Q: The target is a carboxypeptidase regulatory-like domain-containing protein from unclassified Geobacteraceae.

Target sequence: MLVLVCLLAAFSSVASETHLLKAKVTDIEGRPLEGAKLFLYDSPVVRRPADFISSLSNRAGQVQVQLPPGKFWVVARYKVDGKYGPLLPGDRHSGEPFEVDMTGQTVEADFAVADIREIGQKKRAGATEAVRLTGRVLDAEGVPVLNSLVFANRSKDITELPDFVSAWTGNDGRFEVYVASDVTYYVGASRQFPIKFQEGSGRLIEIVCGKIDIAMDINLAVQ

Starting minibinder, 63 residues: SNIEIYYEKRKGKDDDGNELDVELAYRYDKDTDEEIVYIIFEYDGRRYVASADEAEILISLLD

Modelled complex:
């Protein structure tokens, strides 16, 4: 009886030990981001339900989580709509999981989150600086086009899978796509993906990208 | 043409572990040895497109 009670108490004390992870979540310019969460995994395999999830970061971008001893792999996520699920345009992510070792002292780590399209497209653009193409997709009457996407392709010979695509446009017709600098692109819009670009279905705009971001409107022909 | 395109249906999981149907779309350029992969999926009644680089952030693929 007494030995079992002592063992249970000792086991419970050891099993209940936790250590504090303090983090600050920012945008890529270091400005604090409110409303982000940390997702923490006990292995490097992170595309699964997190083992631990923090509360929301505050106005100073600060967030804390208690973790058991051990190694964890951590990402920060920001969901514009506050809903869980796939990241969507405008949502932000810290990228590669960051390894922390919870050995008994408070651990501090900072996370910068960026737009997932920006991260992915800059990664695919390679070592060159990325150029941001922005604007609106408009119809022949100058009205913003909902549920279209912008593509950028290095060749005039547009296949159904272009080099880069934007997210689908919302009601304001706005698009954003990141492409490699010092490259010429042929840019168009489509209501479909995979795109079905046929002669006469729309116009390609030739854009000579240097290193400076480009604002442009794109007219989508009626299909 | 030196561009090869093919499609594949798979199961994926989002960061919350929800299973979803995905379509992978591959473009291979024989001249440059470049591969571009798109992932096409539906969420909350809407269809989305992500490049493979975005998908590495967003969705785990099941074999």
């Amino acid at each position: 009886m007494l030995v079992l009670v002592c063992l249970l108490a000792a086991f419970s004390s050891v099993a209940s030990e936790t250590h504090l992870l303090k983090a600050k979540v920012t945008d890529i310019e270091g400005r604090p981001l409110e409303g982000a969460k940390l997702f923490l995994y006990d292995s490097p395999v992170v595309r699964r339900p997190a083992d631990f999830i923090s509360s929301l970061s505050n106005r100073a971008g600060q967030v804390q989580v208690q973790l058991p001893p051990g190694k964890f792999w951590v990402v920060a996520r920001y969901k514009v709509d506050g809903k869980y699920g796939p990241l969507l345009p405008g949502d932000r992510h810290s990228g590669e999981p960051f390894e922390v070792d919870m050995t008994g002292q408070t651990v501090e780590a900072d996370f910068a989150v960026a737009d997932i399209r920006e991260i992915g497209q800059k990664k695919r653009a390679g070592a060159t600086e990325a150029v941001r193409l922005t604007g609106r997709v408009l119809d022949a009457e100058g009205v913003p086009v909902l549920n279209s996407l912008v593509f950028a392709n290095r060749s005039k010979d547009i296949t159904e899978l272009p080099d880069f695509v934007s997210a689908w446009t919302g009601n304001d017709g706005r698009f954003e796509v990141y492409v490699a600098s010092d490259v010429t692109y042929y840019v168009g819009a489509s209501r479909q993906f995979p795109i079905k670009f046929q002669e006469g279905s729309g116009r390609l705009i030739e854009i000579v990208c240097g290193k400076i971001d480009i604002a442009m409107d794109i007219n989508l022909a009626v299909q | 043409s030196n561009i090869e395109i093919y499609y594949e249906k798979r199961k994926g999981k989002d960061d919350d572990g929800n299973e979803l149907d995905v379509e992978l779309a591959y473009r291979y350029d024989k001249d440059t040895d470049e591969e571009i992969v798109y992932i096409i999926f539906e969420y909350d009644g809407r269809r989305y497109v992500a490049s493979a680089d975005e998908a590495e952030i967003l969705i785990s693929l099941l074999d």

Where do they meet?

A: The binder's strands lie against the target's Glu160 to Val165 stretch and Phe193. Its helix meets the target helix spanning Ile116 to Arg124, and several binder residues reach the target loop around Pro86. All structures and binding effects here are computed from models, not measured. Each round modifies the incumbent, the best binder so far.

Q: The first round is E34I/Y48R/D53T. Binder Glu34 pairs with target Arg154, Tyr48 rests on target Leu88, and Asp53 on target Gly120 and Arg124. Does this improve affinity?

A: No, predicted affinity drops sharply, and no reliable pose emerges. Removing two acids and adding an arginine probably suits this arginine-rich site poorly.

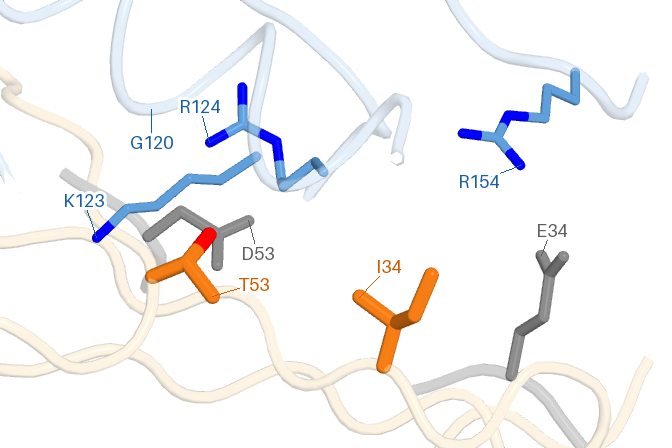
D53T and E34I near target Gly120, Lys123, Arg124 and Arg154, with old side chains gray, new ones orange and target residues blue. In every panel, a dashed line is a polar contact in that particular model; the description keeps to bonds found in a majority of the models.

Q: Binder Ala25 touches target Leu161, while Ile36 grazes target Arg124, Pro162 and Asp163. With A25V/I36V, would binding remain the same?

A: No, it is predicted to decrease greatly, with no dependable placement. Valine may crowd target Leu161, though the two changes cannot be separated.

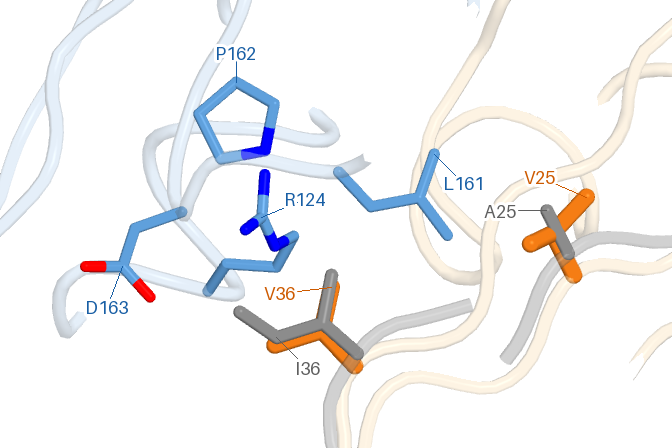
I36V and A25V near target Arg124, Leu161, Pro162 and Asp163.

Q: Would I regret ordering I36T/I59V? Binder Ile36 has those same light contacts, and Ile59 brushes target Arg47.

A: Probably; modelled binding gets worse. Binder Thr36 only skims target Arg124, Val59 still brushes target Arg47, and Arg27 gains target Pro162. These small shifts do not explain the loss.

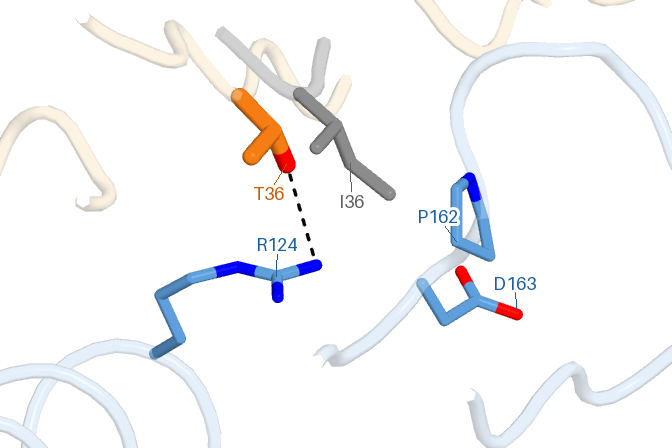
I36T beside target Arg124, Pro162 and Asp163.

Q: Binder Val49 sits against target Trp168 and Phe193. Assess whether V49I damages binding.

A: It doesn't; predicted binding is stable, and the incumbent stays. Isoleucine keeps both aromatic partners, apparently a conservative exchange of branched hydrophobes. Binder Asp15 picks up target Pro86 and Leu87 without evident benefit.

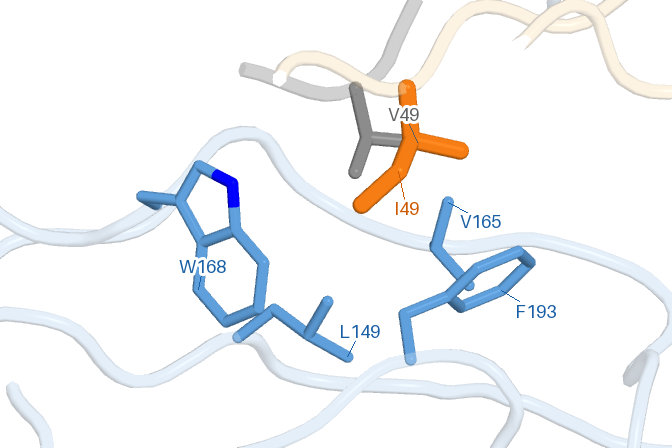
V49I among target Leu149, Val165, Trp168 and Phe193.

Q: Binder Tyr26 hardly reaches target Leu161, and Ile57 leans on target His93. Which way does affinity move with Y26F/I57Y?

A: Upward in the predictions, so both substitutions are carried forward. Binder Phe26 stays peripheral, while Tyr57 spans target His93, Ile116 and Ile119. Binder Phe41 and Leu58 also gain target Leu88. The larger ring at 57 plausibly fills hydrophobic space, although neither change is tested alone.

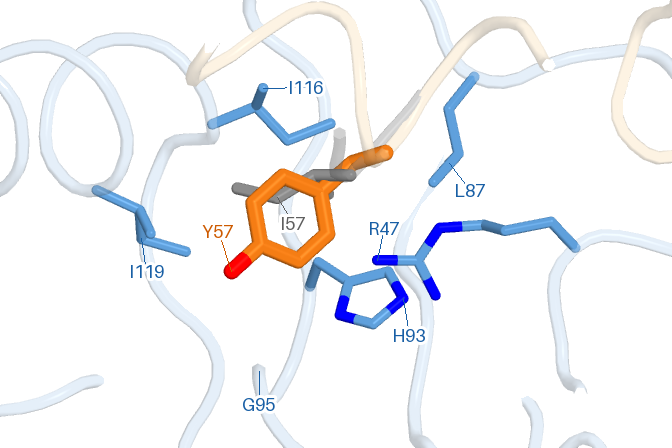
I57Y among target Arg47, Leu87, His93, Ile116 and Ile119.

Q: Binder Ile36 now contacts target Asp163, and Glu54 lies against target Ile116 and Arg117. Does I36Q/E54L improve affinity?

A: No, computed affinity falls steeply, and the pose is uncertain. Leucine cannot complement target Arg117's charge, and glutamine puts a polar group in place of a hydrophobic one; either could matter.

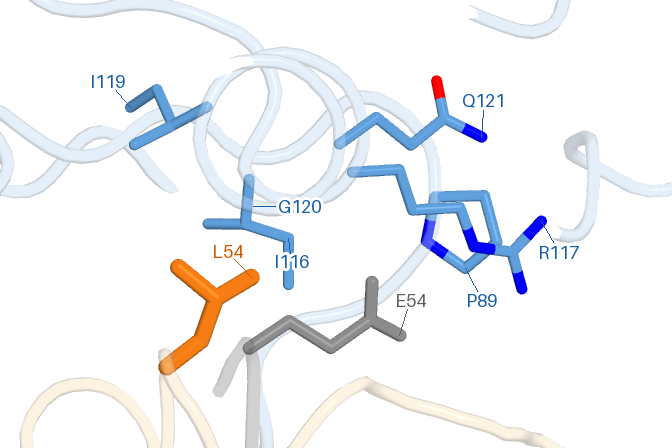
E54L beside target Pro89, Ile116, Arg117 and Gly120.

Q: Binder Asp15 forms a salt bridge with target Arg77, and Val49 touches target Phe193. Would D15N/V49L leave binding the same?

A: No, a large decrease is predicted. Binder Asn15 loses the bridge and keeps only glancing contacts. Leu49 touches target Val165 and Phe193, with a backbone hydrogen bond to target Arg117, but binder Arg27 loses target Asn153. The missing charge or leucine's different branching may be responsible.

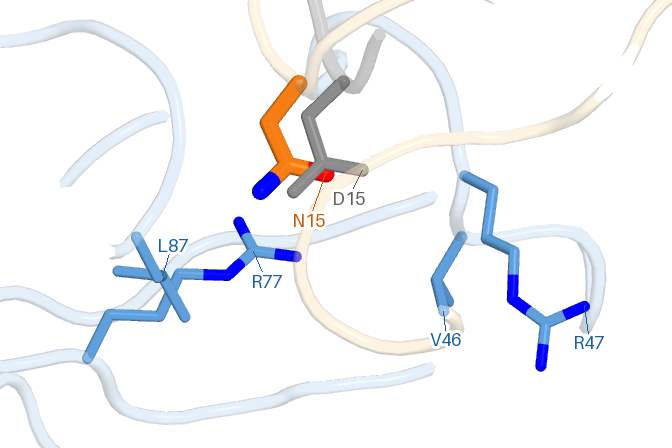
D15N near target Val46, Arg47, Arg77 and Leu87.

Q: Binder Arg27 pairs with target Asp163 and hydrogen-bonds to target Asn153 and Leu161's backbone, despite the nearby positive Arg154. Binder Glu34 pairs with that arginine, and Phe41 contacts target Leu88. Would I regret R27M/E34I/F41L?

A: Probably; predicted binding gets far worse, without a credible pose. Methionine and isoleucine cannot make those salt bridges, so the polar network likely comes apart.

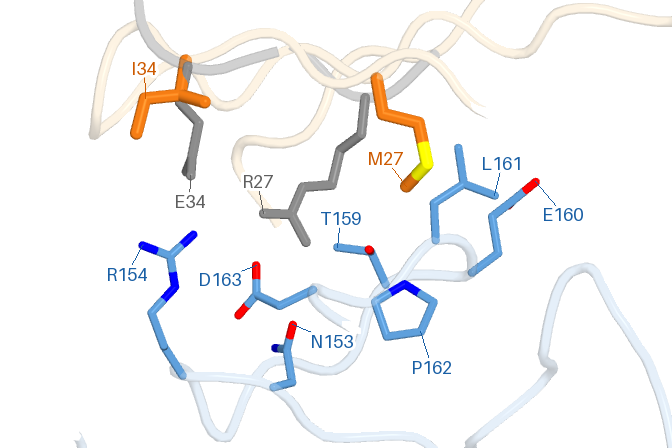
R27M and E34I, laid onto the earlier design's pose, near target Asn153, Arg154, Leu161 and Asp163.

Q: Assess whether R27L/Y48W/E56D damages binding. Binder Arg27 holds that network, Tyr48 covers target Leu88 and Pro89, and Glu56 pairs with target Lys123 while its backbone bonds to target Arg47.

A: It does; modelled binding suffers badly, and no trustworthy complex forms. Leucine lacks arginine's charge and hydrogen-bond donors, a plausible cause among three changes.

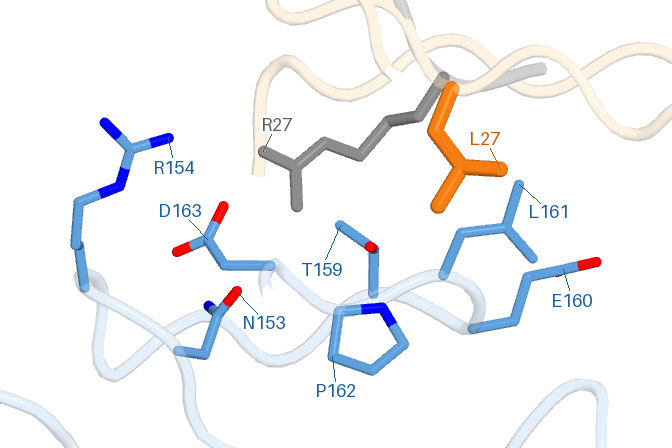
R27L, laid onto the earlier design's pose, near target Asn153, Leu161 and Asp163.

Q: Which way does affinity move with R27A/E56N, starting from those same contacts of binder Arg27 and Glu56?

A: Far downward, by prediction, again with no settled pose. Both positions lose the charge behind a salt bridge. Arg27 replacement is the common thread in these three rounds, which implicates it without isolating it.

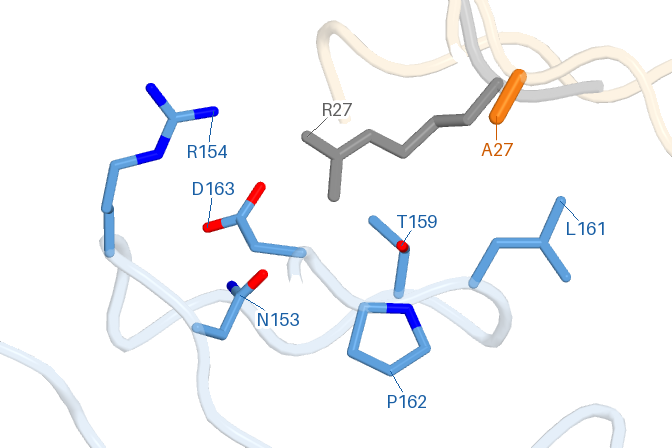
R27A, laid onto the earlier design's pose, near target Asn153, Leu161 and Asp163.

Q: Does Y48W alone improve affinity? Binder Tyr48 still covers target Leu88 and Pro89.

A: No, predicted affinity is steady, and tyrosine stays. Tryptophan covers the same residues, and binder Asp53 gains target Arg124. Either ring seems adequate, which points to R27L or E56D in the earlier triple.

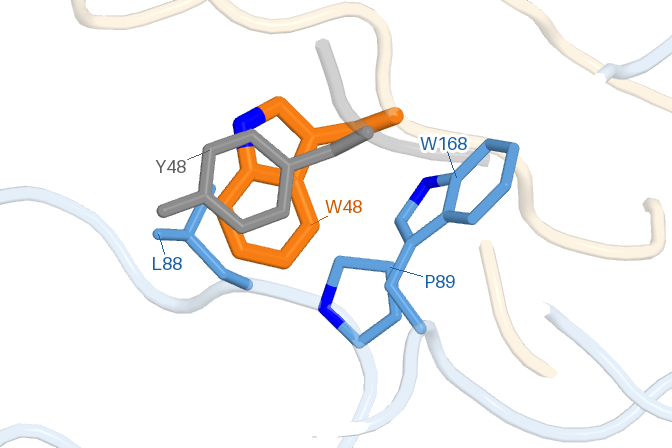
Y48W near target Leu88, Pro89 and Trp168.

Q: Binder Asp53 touches target Gly120 and Lys123. If D53E were the only difference, would binding remain the same?

A: No, it is predicted to increase, and this becomes the incumbent. Glu53 keeps those contacts and forms a salt bridge with target Arg124, which also gains hydrogen bonds to binder Tyr38 and Val37's backbone. The extra methylene probably brings the acid within reach and positions the arginine.

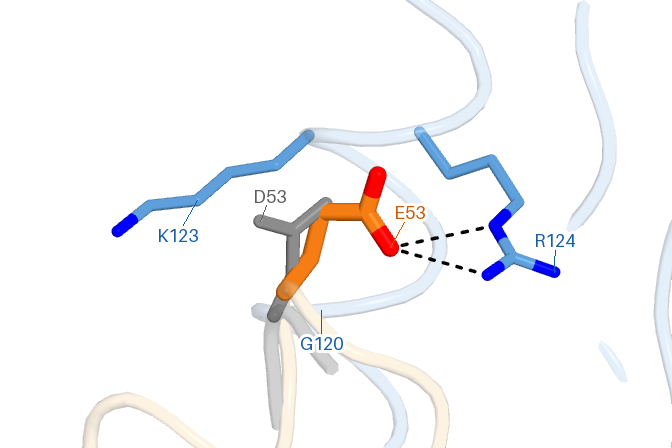
D53E beside target Gly120, Lys123 and Arg124.

Q: Would I regret I40Y/R47I/E54Q? Binder Ile40 touches target Phe193. The binder's Arg47 bonds to that residue's backbone and, through its own backbone, to target Trp168. Binder Glu54 pairs with target Arg117.

A: Probably; computed binding gets much worse. Binder Tyr40 adds target Pro194, but Ile47 keeps only the Trp168 bond. Binder Gln54 trades its salt bridge for a hydrogen bond to target Ile116's backbone, and the new hydrogen bonds to target Arg124 vanish. The polar losses likely outweigh the added packing.

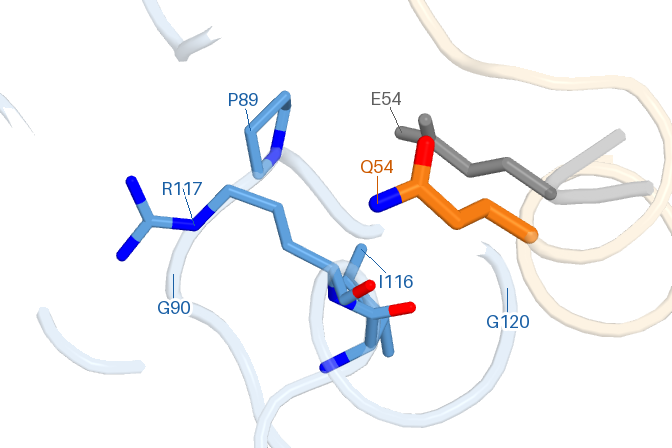
E54Q near target Pro89, Ile116, Arg117 and Gly120.

Q: Binder Ser51 lightly touches target Gly120 and Arg124, and Glu54 pairs with target Arg117. Assess whether S51R/E54R damages binding.

A: It does; predicted binding suffers severely. Binder Arg51 reaches target Phe164 and Asp163's backbone, but Arg54 loses the bridge and sits near target Arg124. Repulsion from this positive helix is a likely contributor.

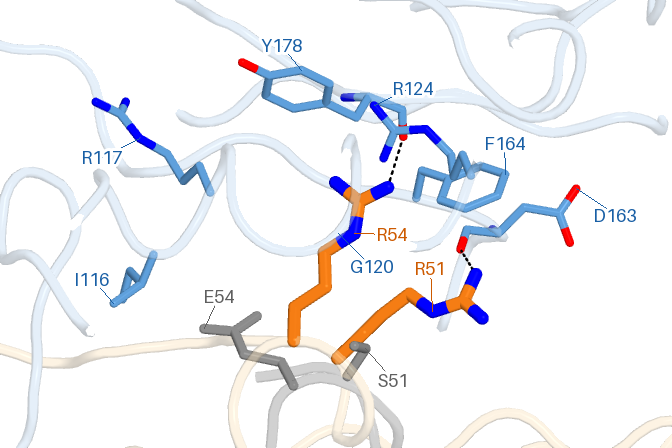
E54R and S51R near target Arg117, Arg124, Asp163 and Phe164.

Q: Binder Arg27 retains its network around target Asp163. Binder Tyr57 contacts target His93, Ile116 and Ile119 and hydrogen-bonds to target Lys123. Where does R27Y/Y57W move affinity?

A: Steeply downward in the model, with no convincing pose. Losing Arg27's charge may suffice, so this says little about tryptophan at 57.

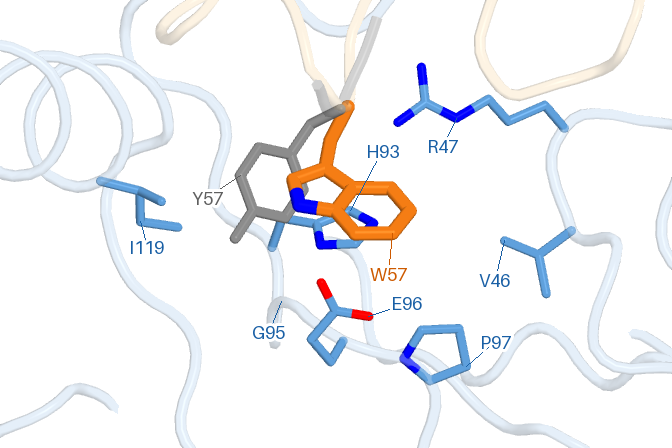
Y57W near target Arg47, His93, Gly95 and Ile119.

Q: Binder Asp15 pairs with target Arg47 and Arg77, and Glu56 with target Lys123. Binder Leu58 nestles against target Leu87, Leu88, Pro89 and Ile116. Does D15N/E56A/L58S improve affinity?

A: Yes, predicted affinity improves, and all three are kept. Those salt bridges go, but binder Asn15 rests on target Arg77 and Ala56 keeps its backbone bond to target Arg47. Binder Ser58, Asp16 and Tyr43 gain hydrogen bonds to the backbones of target Leu87, Gly85 and Tyr84, respectively. A closer fit to this loop may compensate, though no single substitution can be credited. Tolerating Asn15 here also casts suspicion on V49L earlier.

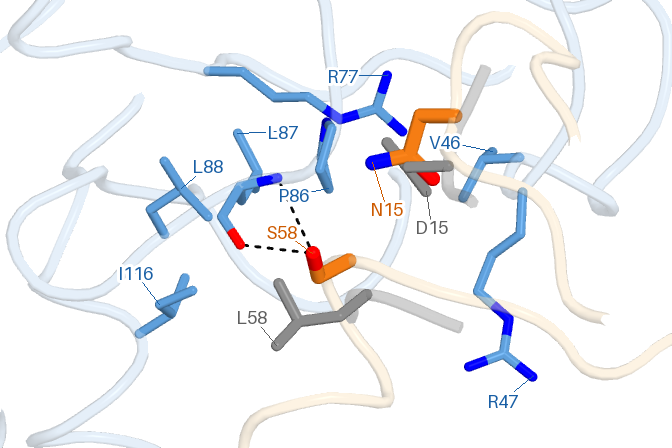
D15N and L58S near target Arg47, Arg77, Leu87 and Ile116.

Q: Binder Ile3 skims target Thr159, and Ile36 touches target Arg124. Binder Tyr38 contacts target Leu161, Val165 and Phe193, and hydrogen-bonds to target Arg124 and the Pro162 and Asp163 backbone. Would I3V/I36Q/Y38F leave binding the same?

A: No, it is expected to decrease greatly. Binder Val3 contacts target Thr159 and Gln36 bonds to target Arg124, but Phe38 retains only packing against target Arg124 and Leu161. The missing hydroxyl is a likely cause, though Gln36 also appears in an earlier loss.

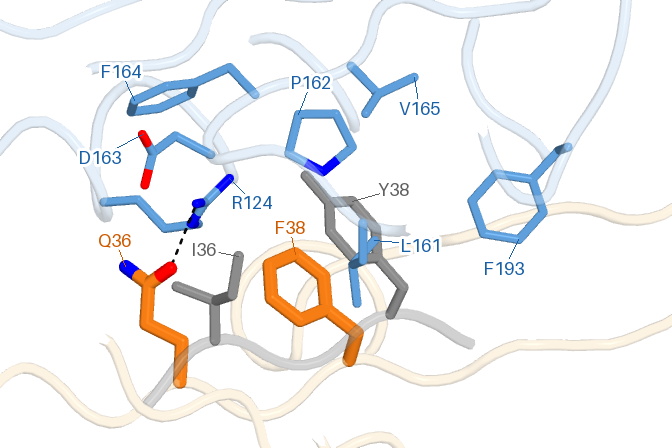
Y38F and I36Q near target Arg124, Leu161, Pro162, Asp163 and Phe193.

Q: Which design is best overall?

A: The one carrying D15N/Y26F/D53E/E56A/I57Y/L58S. It is predicted to bind far better than the start, with a confidently modelled interface.

Final sequence: SNIEIYYEKRKGKDNDGNELDVELAFRYDKDTDEEIVYIIFEYDGRRYVASAEEAAYSISLLD

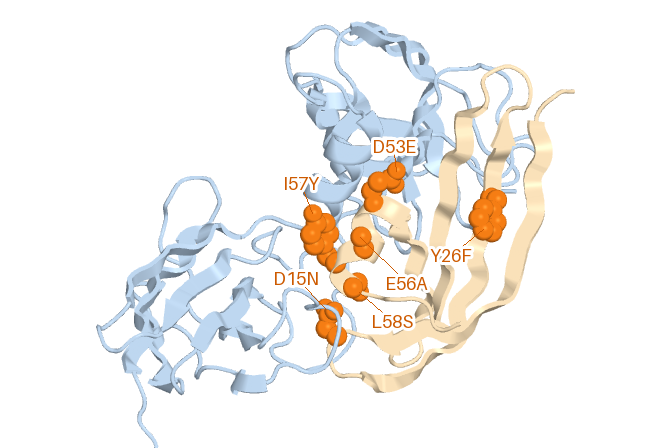
The final complex, target pale blue and binder pale orange, with side chains that differ from the start as orange spheres.

Q: What does this target want from a binder?

A: The predictions favor acids facing the target's positive helix: binder Glu53, long enough to reach target Arg124, and Glu54 against target Arg117. Around target Asp163 they favor binder Arg27 and the hydroxyl of Tyr38, with Glu34 pairing with target Arg154.

For packing, they favor binder Tyr57 against target His93, Ile116 and Ile119, tyrosine or tryptophan at 48 over target Leu88 and Pro89, and valine or isoleucine at 49 against target Phe193. A small polar residue at 58 can bond to the target's loop backbone, and the salt bridges from binder positions 15 and 56 appear dispensable.

They disfavor replacing binder Arg27, Glu34, Ile36, Tyr38 or Glu54, enlarging Ala25, and adding positive charge near the target's helix. Those warnings come from combined substitutions, so each is an inference; the clearest single predicted gain is lengthening the acid at 53.